The target is an acyltransferase from an unclassified Moorena, possibly a single domain of the enzyme.

Target sequence: MRCTRCHIQTHPGSSITIGNGTRIHTRSEVKGDVAIGNSVCCAANVFISSGRHMYDYVPELTINEQDQKYLEDHGKNYSNPIVISDNCWLGINVVVTEGITIGSGCVIGANTVATKNIPPYSVAGGVPAKVLKKRLP

Starting nanobody, numbered sequentially along the chain: EVQLVESGGGLVQTGGSLRLSCTASGSISGFNWLGWYRQVPGTQYELVAGIFSNGDIDYEDSVKGRFTISRDNAKNTLYLQMNSLKPEDTGMYYCAGDLKSTLSRSWGQGTQVTVSS

Here is the predicted structure of the unmutated complex.
């Protein structure tokens, strides 16, 4: 794993694993519960976070109050694990949100926001991400 | 690792049905994603259907409504029920999966499906 001027941050009870030959370029962030496979290329300014603020937990409370209430009730902050499988290329400024799996061999275009699972060997792009075409496995 | 072995292929008439099975040597819950690919020799592989560990399913447009992917964790088996088969469904069908442990791809050896007109 190679991370140049990037930020890798776990929380209590969470883990981050990053496989061999994976490179994570400048200004990128990996936060929470995240598994990244081998030979993944994350370009600059990629954001991968398994957490989010609670907005729907106790709707009559403020966002920060909901986060605190969730922490009190569960003993940990909200996290829904992310998986990025082997041999993916994440373009510059890609965002990966909580709870999704990006299958092996995916190419994710620049400025993409991935909010749902992406099948292996897909070329995906957009906000929210959509599969644009398939690659050979 | 985990080996994947396909079965259930064969020769069938247009409009017929087949059910393919893919049995894992280990736990099928050890995969983040499992799916079926097909190939006519000399052509590129085509993803037919896939299922993520959370149950999300994706189908190739040409098989939607005709094919159903499912899994049985107790039997460590992935299924593809193929109904209303057409000659263009002819090909070698492969089971593939992305392992949780290594995050790498495992492939089966394939099973032949031939749909006669």
């Amino acid at each position: 794993m190679r991370c140049t001027r990037c930020h890798i941050q776990t929380h209590p009870g969470s883990s981050i694993t990053i496989g061999n030959g994976t490179r994570i370029h400048t200004r990128s962030e990996v936060k929470g519960d995240v598994a990244i496979g081998n030979s993944v290329c994350c370009a600059a300014n990629v954001f991968i976070s398994s957490g989010r603020h609670m907005y729907d937990y106790v709707p009559e409370l403020t966002i920060n109050e909901q986060d605190q209430k969730y922490l009190e009730d569960h003993g940990k902050n909200y996290s829904n694990p992310i998986v990025i499988s082997d041999n993916c290329w994440l373009g510059i400024n890609v965002v990966v949100t909580e709870g999704i799996t990006i299958g092996s061999g995916c190419v994710i275009g620049a400025n993409t926001v991935a909010t749902k699972n992406i099948p292996p060997y897909s070329v995906a792009g957009g906000v929210p991400a959509k599969v644009l075409k398939k690659r050979l496995p | 690792e985990v080996q994947l072995v396909e079965s259930g292929g064969g020769l069938v008439q247009t409009g017929g049905s087949l059910r393919l099975s893919c049995t894992a040597s280990g736990s099928i819950s050890g995969f983040n994603w499992l799916g079926w690919y097909r190939q006519v020799p000399g052509t590129q592989y085509e993803l037919v259907a896939g299922i993520f560990s959370n149950g999300d399913i994706d189908y190739e447009d040409s098989v939607k409504g005709r094919f159903t992917i499912s899994r049985d964790n107790a039997k460590n088996t992935l299924y593809l029920q193929m109904n209303s088969l057409k000659p263009e469904d002819t090909g070698m069908y492969y089971c593939a999966g992305d392992l949780k442990s290594t995050l790498s791809r495992s492939w089966g050896q394939g099973t032949q499906v031939t749909v006669s007109s």

Every structure and binding effect described here is predicted by computation, not measured.

The first variant changes W to F at position 33, in the binder's CDR1, and is predicted to stabilize the complex. W33 rests against the target's P120, whereas F33 lies against both P119 and P120. Proline rings make good partners for an aromatic face, and the smaller ring probably fits this pair better. Although the binder's framework Y37 loses its contact with target P137, the variant becomes the working design.

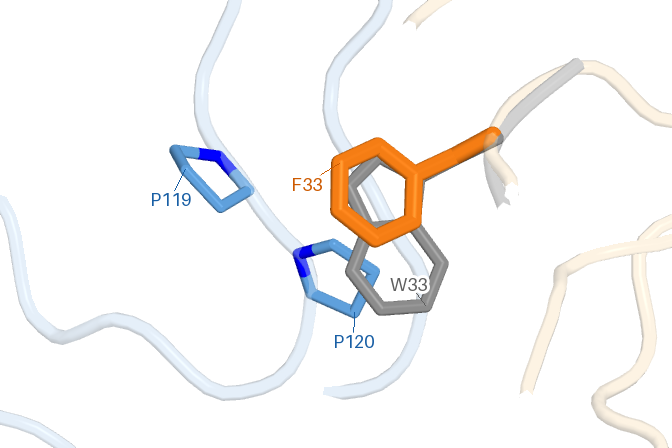
W to F at position 33 beside target P119 and P120, with the old side chain gray, the new one orange and target residues blue. These views use one predicted model apiece and draw its polar contacts as dashes; the text goes by what most predictions agree on, which may be fewer bonds.

Changing F to M at position 52, in CDR2, gives a much poorer predicted binder. F52 sits against four target residues: T101, N117, I118 and P119. With methionine, the binder has no reliable placement. Methionine is hydrophobic too, so the patch seems to need something more, perhaps the flat, rigid surface of a ring.

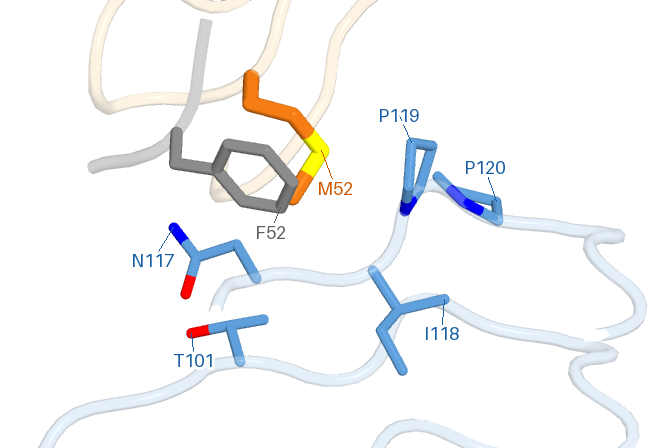
F to M at position 52, with target T101, N117, I118, P119 and P120.

The mutation of S to Q at position 104, in the binder's CDR3, is inferior by the score. The serine only grazes target D86, and the glutamine variant has no dependable pose. So slight an original contact does not explain the loss.

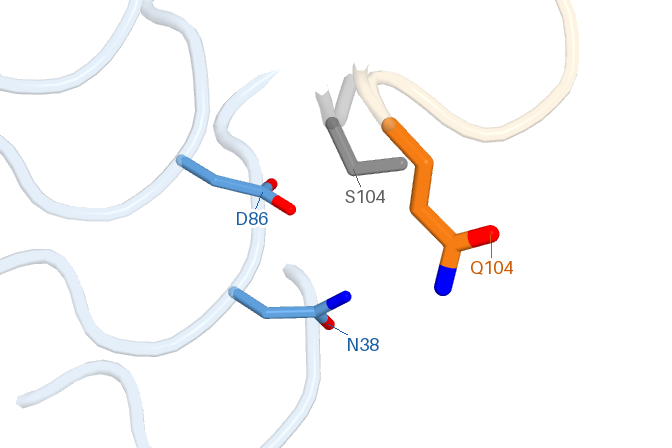
S to Q at binder position 104, with target N38 and D86.

The next variant pairs F to W at position 52 with L to V at position 103, and is predicted to destabilize the complex greatly. In the working design, CDR3's L103 contacts target A35, I36 and G37 and forms a backbone-to-backbone hydrogen bond with D86. The variant cannot be docked with confidence. Tryptophan may be too bulky for the F52 patch, or valine too short to replace leucine, but the two effects cannot be separated.

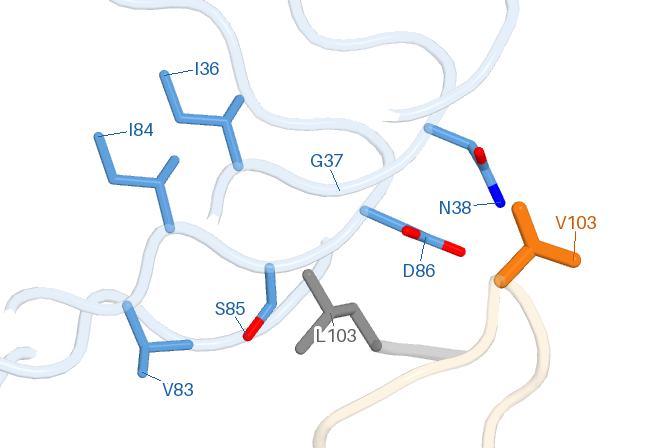
L to V at position 103, laid onto the earlier design's pose, with target I36, G37, N38 and D86.

With D to S at position 56, in CDR2, the design is far inferior by the score. D56 hydrogen bonds to target N117, while the serine variant's position on the target is uncertain. Serine can also form hydrogen bonds, but it is shorter and uncharged, and may not substitute for a carboxylate facing the asparagine amide.

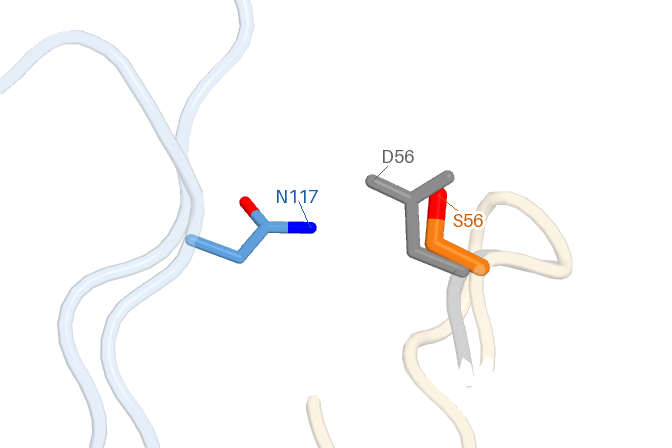
D to S at position 56, laid onto the earlier design's pose, with target N117.

A much poorer predicted binder results from N to R at position 32, in CDR1. N32 lies against V83, on a target strand, and with arginine no trustworthy arrangement emerges. A long, charged side chain is plausibly hard to accommodate beside that valine.

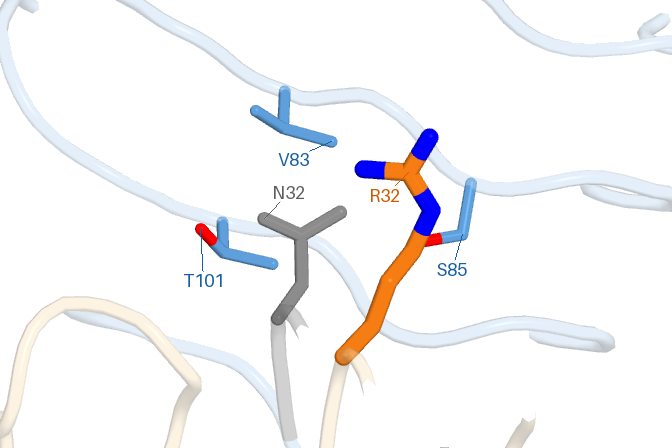
N to R at position 32, with target V83, S85 and T101.

At the same site, N to Y at position 32 is predicted to destabilize the complex severely. Again the asparagine's contact with target V83 gives way to an unresolved pose. Tyrosine and arginine differ in chemistry but are both large, which suggests that room is limited here.

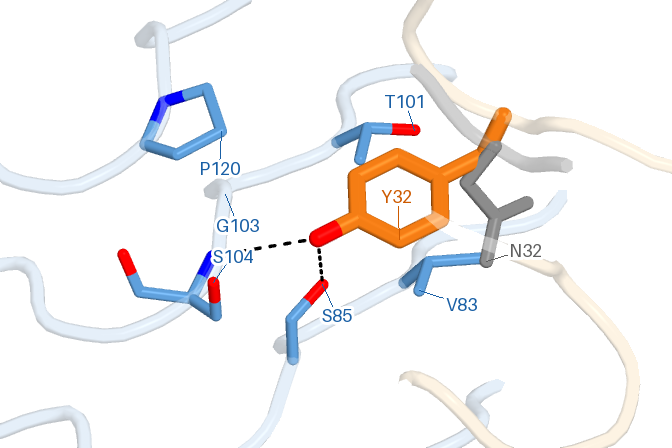
N to Y at position 32, with target residues including V83, S85 and T101.

Replacing N with G at position 54, in CDR2, leaves the design about level by the score. In this comparison N54 only brushes target N117, and glycine makes no lasting contact with the target. The side chain appears to contribute little, and the working design keeps its asparagine.

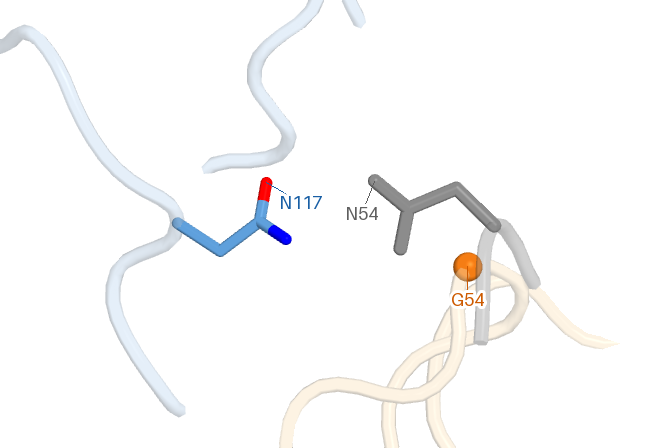
N to G at position 54, with target N117.

The mutation of D to M at position 98, in CDR3, makes a far poorer predicted binder. D98 hydrogen bonds to both the backbone and the side chain of the target's S104. Methionine has no comparable acceptor atoms, which may be why the model no longer settles on a binding mode.

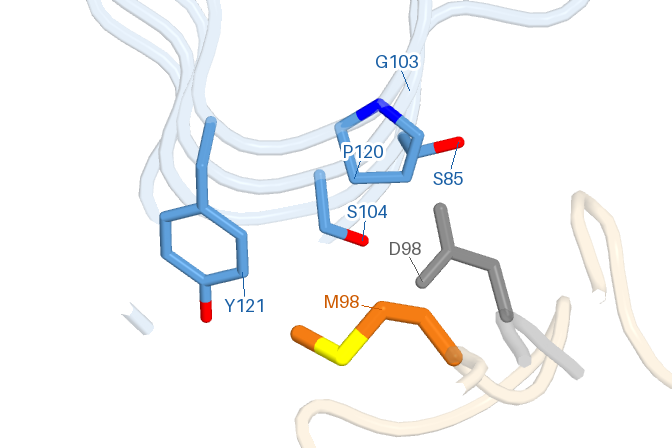
D to M at position 98, with target residues including G103, S104 and P120.

Changing D to A at position 56 is predicted to destabilize the complex substantially. A methyl group cannot make the aspartate's hydrogen bond to target N117, and the pose becomes unreliable. Together with the serine result, this points to a need for the carboxylate's reach or charge.

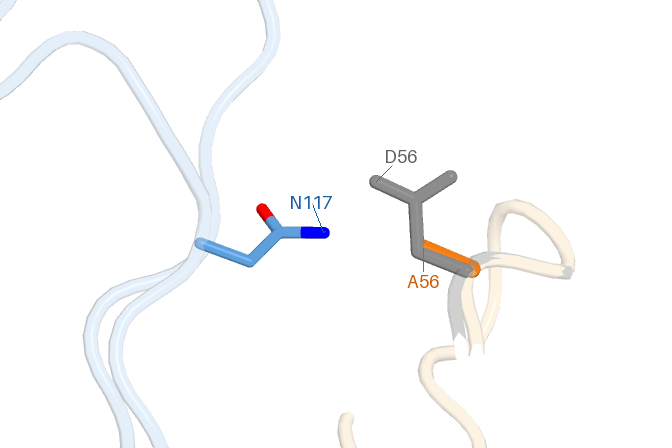
D to A at position 56, laid onto the earlier design's pose, with target N117.

Two CDR2 mutations together, F to V at position 52 and D to Q at position 58, are far inferior by the score. Beforehand, F52 covers its four-residue patch and D58 touches target P119. Afterwards, no contacts can be assigned with confidence. Losing the ring is a plausible cause, given the methionine result, but glutamine's share is unknown.

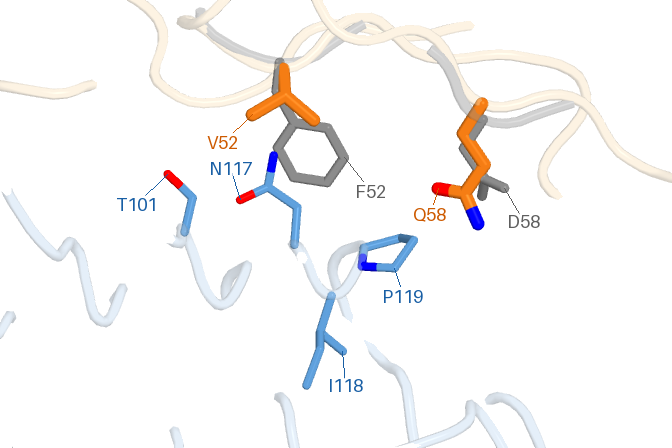
F to V at position 52 and D to Q at position 58, laid onto the earlier design's pose, with target T101, N117, I118 and P119.

A variant with F to I at position 33 is a much poorer predicted binder. F33 spans target P119 and P120, whereas isoleucine yields no convincing complex. Both tryptophan and phenylalanine support a pose, so the prolines appear to favor an aromatic face over a branched aliphatic chain.

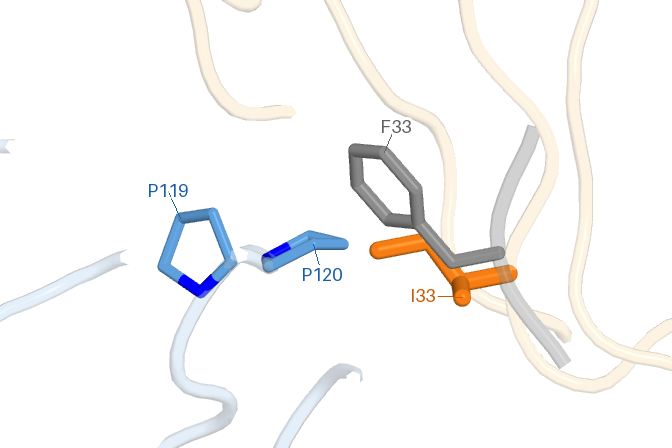
F to I at position 33, with target P119 and P120.

The complex is predicted to be greatly destabilized by D to T at position 98. The aspartate's two hydrogen bonds to target S104 give way to an ill-defined placement. Threonine is polar, but its single hydroxyl on a short branch probably cannot do the work of two carboxylate oxygens.

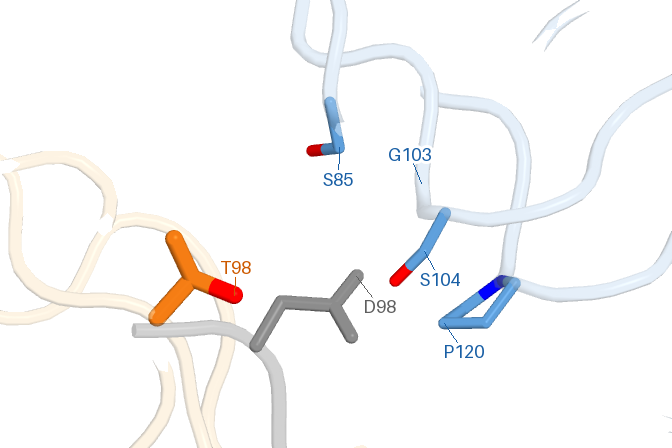
D to T at position 98, with target S85, G103, S104 and P120.

Substituting F with K at position 52 is far inferior by the score. Lysine brings a flexible chain and a charge to the patch formed by target T101, N117, I118 and P119, and the binder finds no credible pose. Like methionine, it lacks the ring that seems to suit this surface.

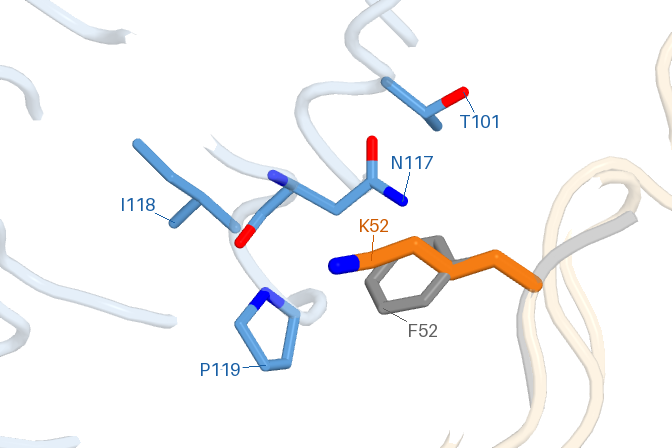
F to K at position 52, laid onto the earlier design's pose, with target T101, N117, I118 and P119.

Changing R to M at position 105, in CDR3, gives a much better predicted binder. Both side chains lie against target P120 and Y121, so the gain does not come from new partners. Methionine likely offers these rings a nonpolar surface without the cost of partly burying a charge. This variant, carrying F33 and M105, is now the working design.

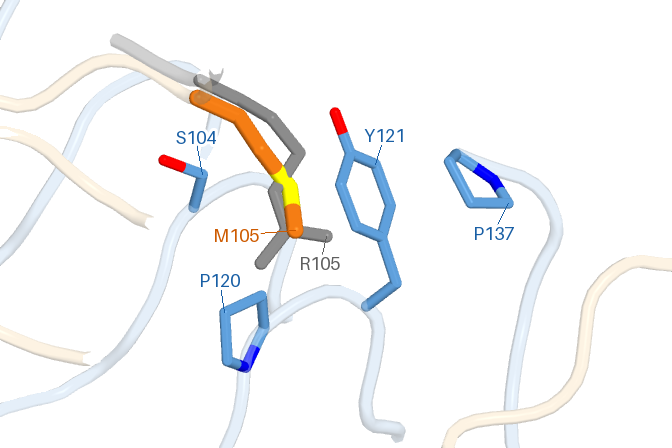
R to M at position 105, with target S104, P120, Y121 and P137.

Combining D to N at position 58 with S to G at position 101, in CDR3, is predicted to stabilize the complex. The contact of position 58 with target P119 fades to a marginal one. S101 has no persistent target contact, but G101 hydrogen bonds through its backbone to target D86, perhaps because glycine frees the loop to bend.

The pose also shifts. Binder N32 gains a hydrogen bond to target S85, and Y37 gains contact with L136. Binder Q44 trades its packing against L136 for a hydrogen bond to that residue's backbone. Meanwhile, binder N54 has no hydrogen bond to target N117 in the new pose, and L103 leaves target A35. Neither mutation can be credited alone, and both enter the working design.

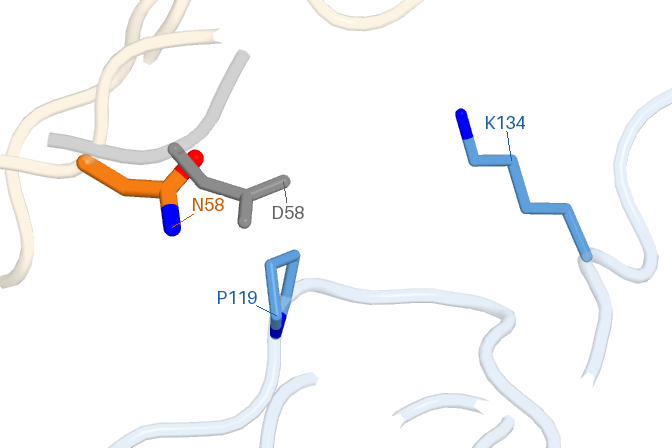
D to N at position 58, with target P119 and K134.

A variant with N to Q at position 32 and T to H at position 102, in CDR3, is inferior by the score. N32 hydrogen bonds to target S85, whereas the longer Q32 only skims V83 and S85. The backbone hydrogen bond from T102 to target D86 dwindles to a faint contact with histidine, and binder L103 loses touch with target N38. Either mutation, or both, could be responsible.

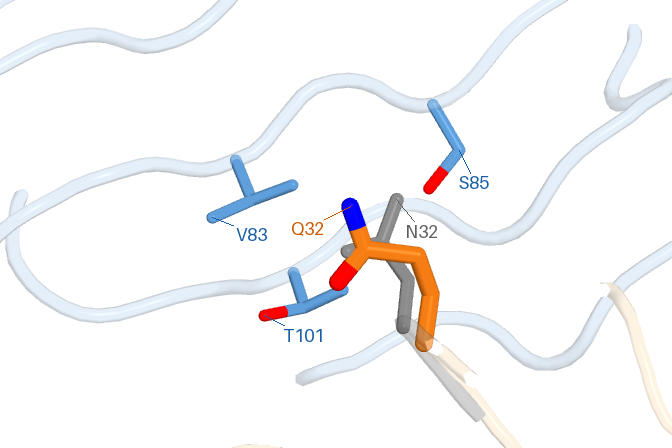
N to Q at position 32, with target V83, S85 and T101.

The mutation of F to E at position 33 is predicted to destabilize the complex markedly. Glutamate still touches target P120 but gives up P119, and binder L103 again loses target N38. A carboxylate is probably a poor match for two nonpolar proline rings, in keeping with the aromatic preference at this position.

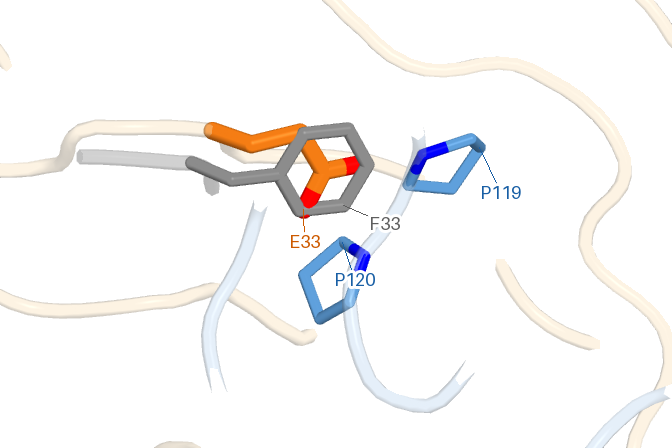
F to E at position 33, with target P119 and P120.

The best design overall carries W to F at position 33, D to N at position 58, S to G at position 101 and R to M at position 105. It is a far better predicted binder than the starting nanobody, and its interface is modelled with confidence.

Final sequence: EVQLVESGGGLVQTGGSLRLSCTASGSISGFNFLGWYRQVPGTQYELVAGIFSNGDINYEDSVKGRFTISRDNAKNTLYLQMNSLKPEDTGMYYCAGDLKGTLSMSWGQGTQVTVSS

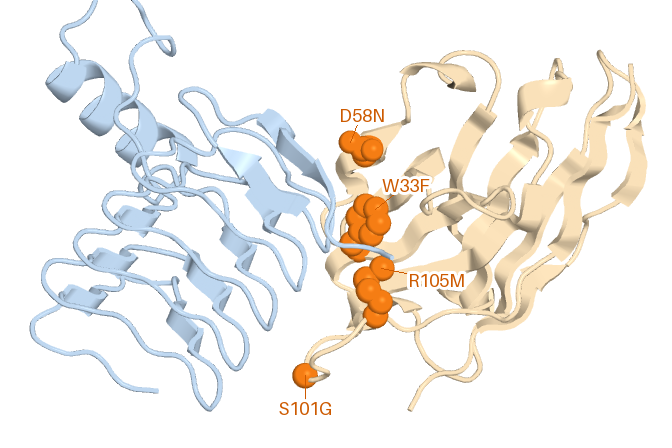
The whole final complex, with the target pale blue, the binder pale orange and the side chains that differ from the start as orange spheres.

The predictions favor a binder that covers the target's N117 to Y121 loop with well-fitted, mostly nonpolar side chains. That means phenylalanine at binder position 33 against P119 and P120, phenylalanine at 52 over T101, N117, I118 and P119, and methionine in preference to arginine at 105 against P120 and Y121. They also favor two aspartates, binder D56 facing target N117 and binder D98 facing target S104, and a compact asparagine at 32 near target V83 and S85.

In the best model, the backbones of binder G101 and T102 hydrogen bond to target D86, and binder L103 contacts N38, D86 and Y121. Framework residues Y37, Q44, Y45 and W107 hold the target's terminal L136 and P137, though no variant tests them. Binder position 54 appears to tolerate losing its side chain. The predictions argue against nonaromatic residues at 33 or 52, large side chains at 32, glutamine at binder position 104, and uncharged replacements for the aspartates at 56 and 98.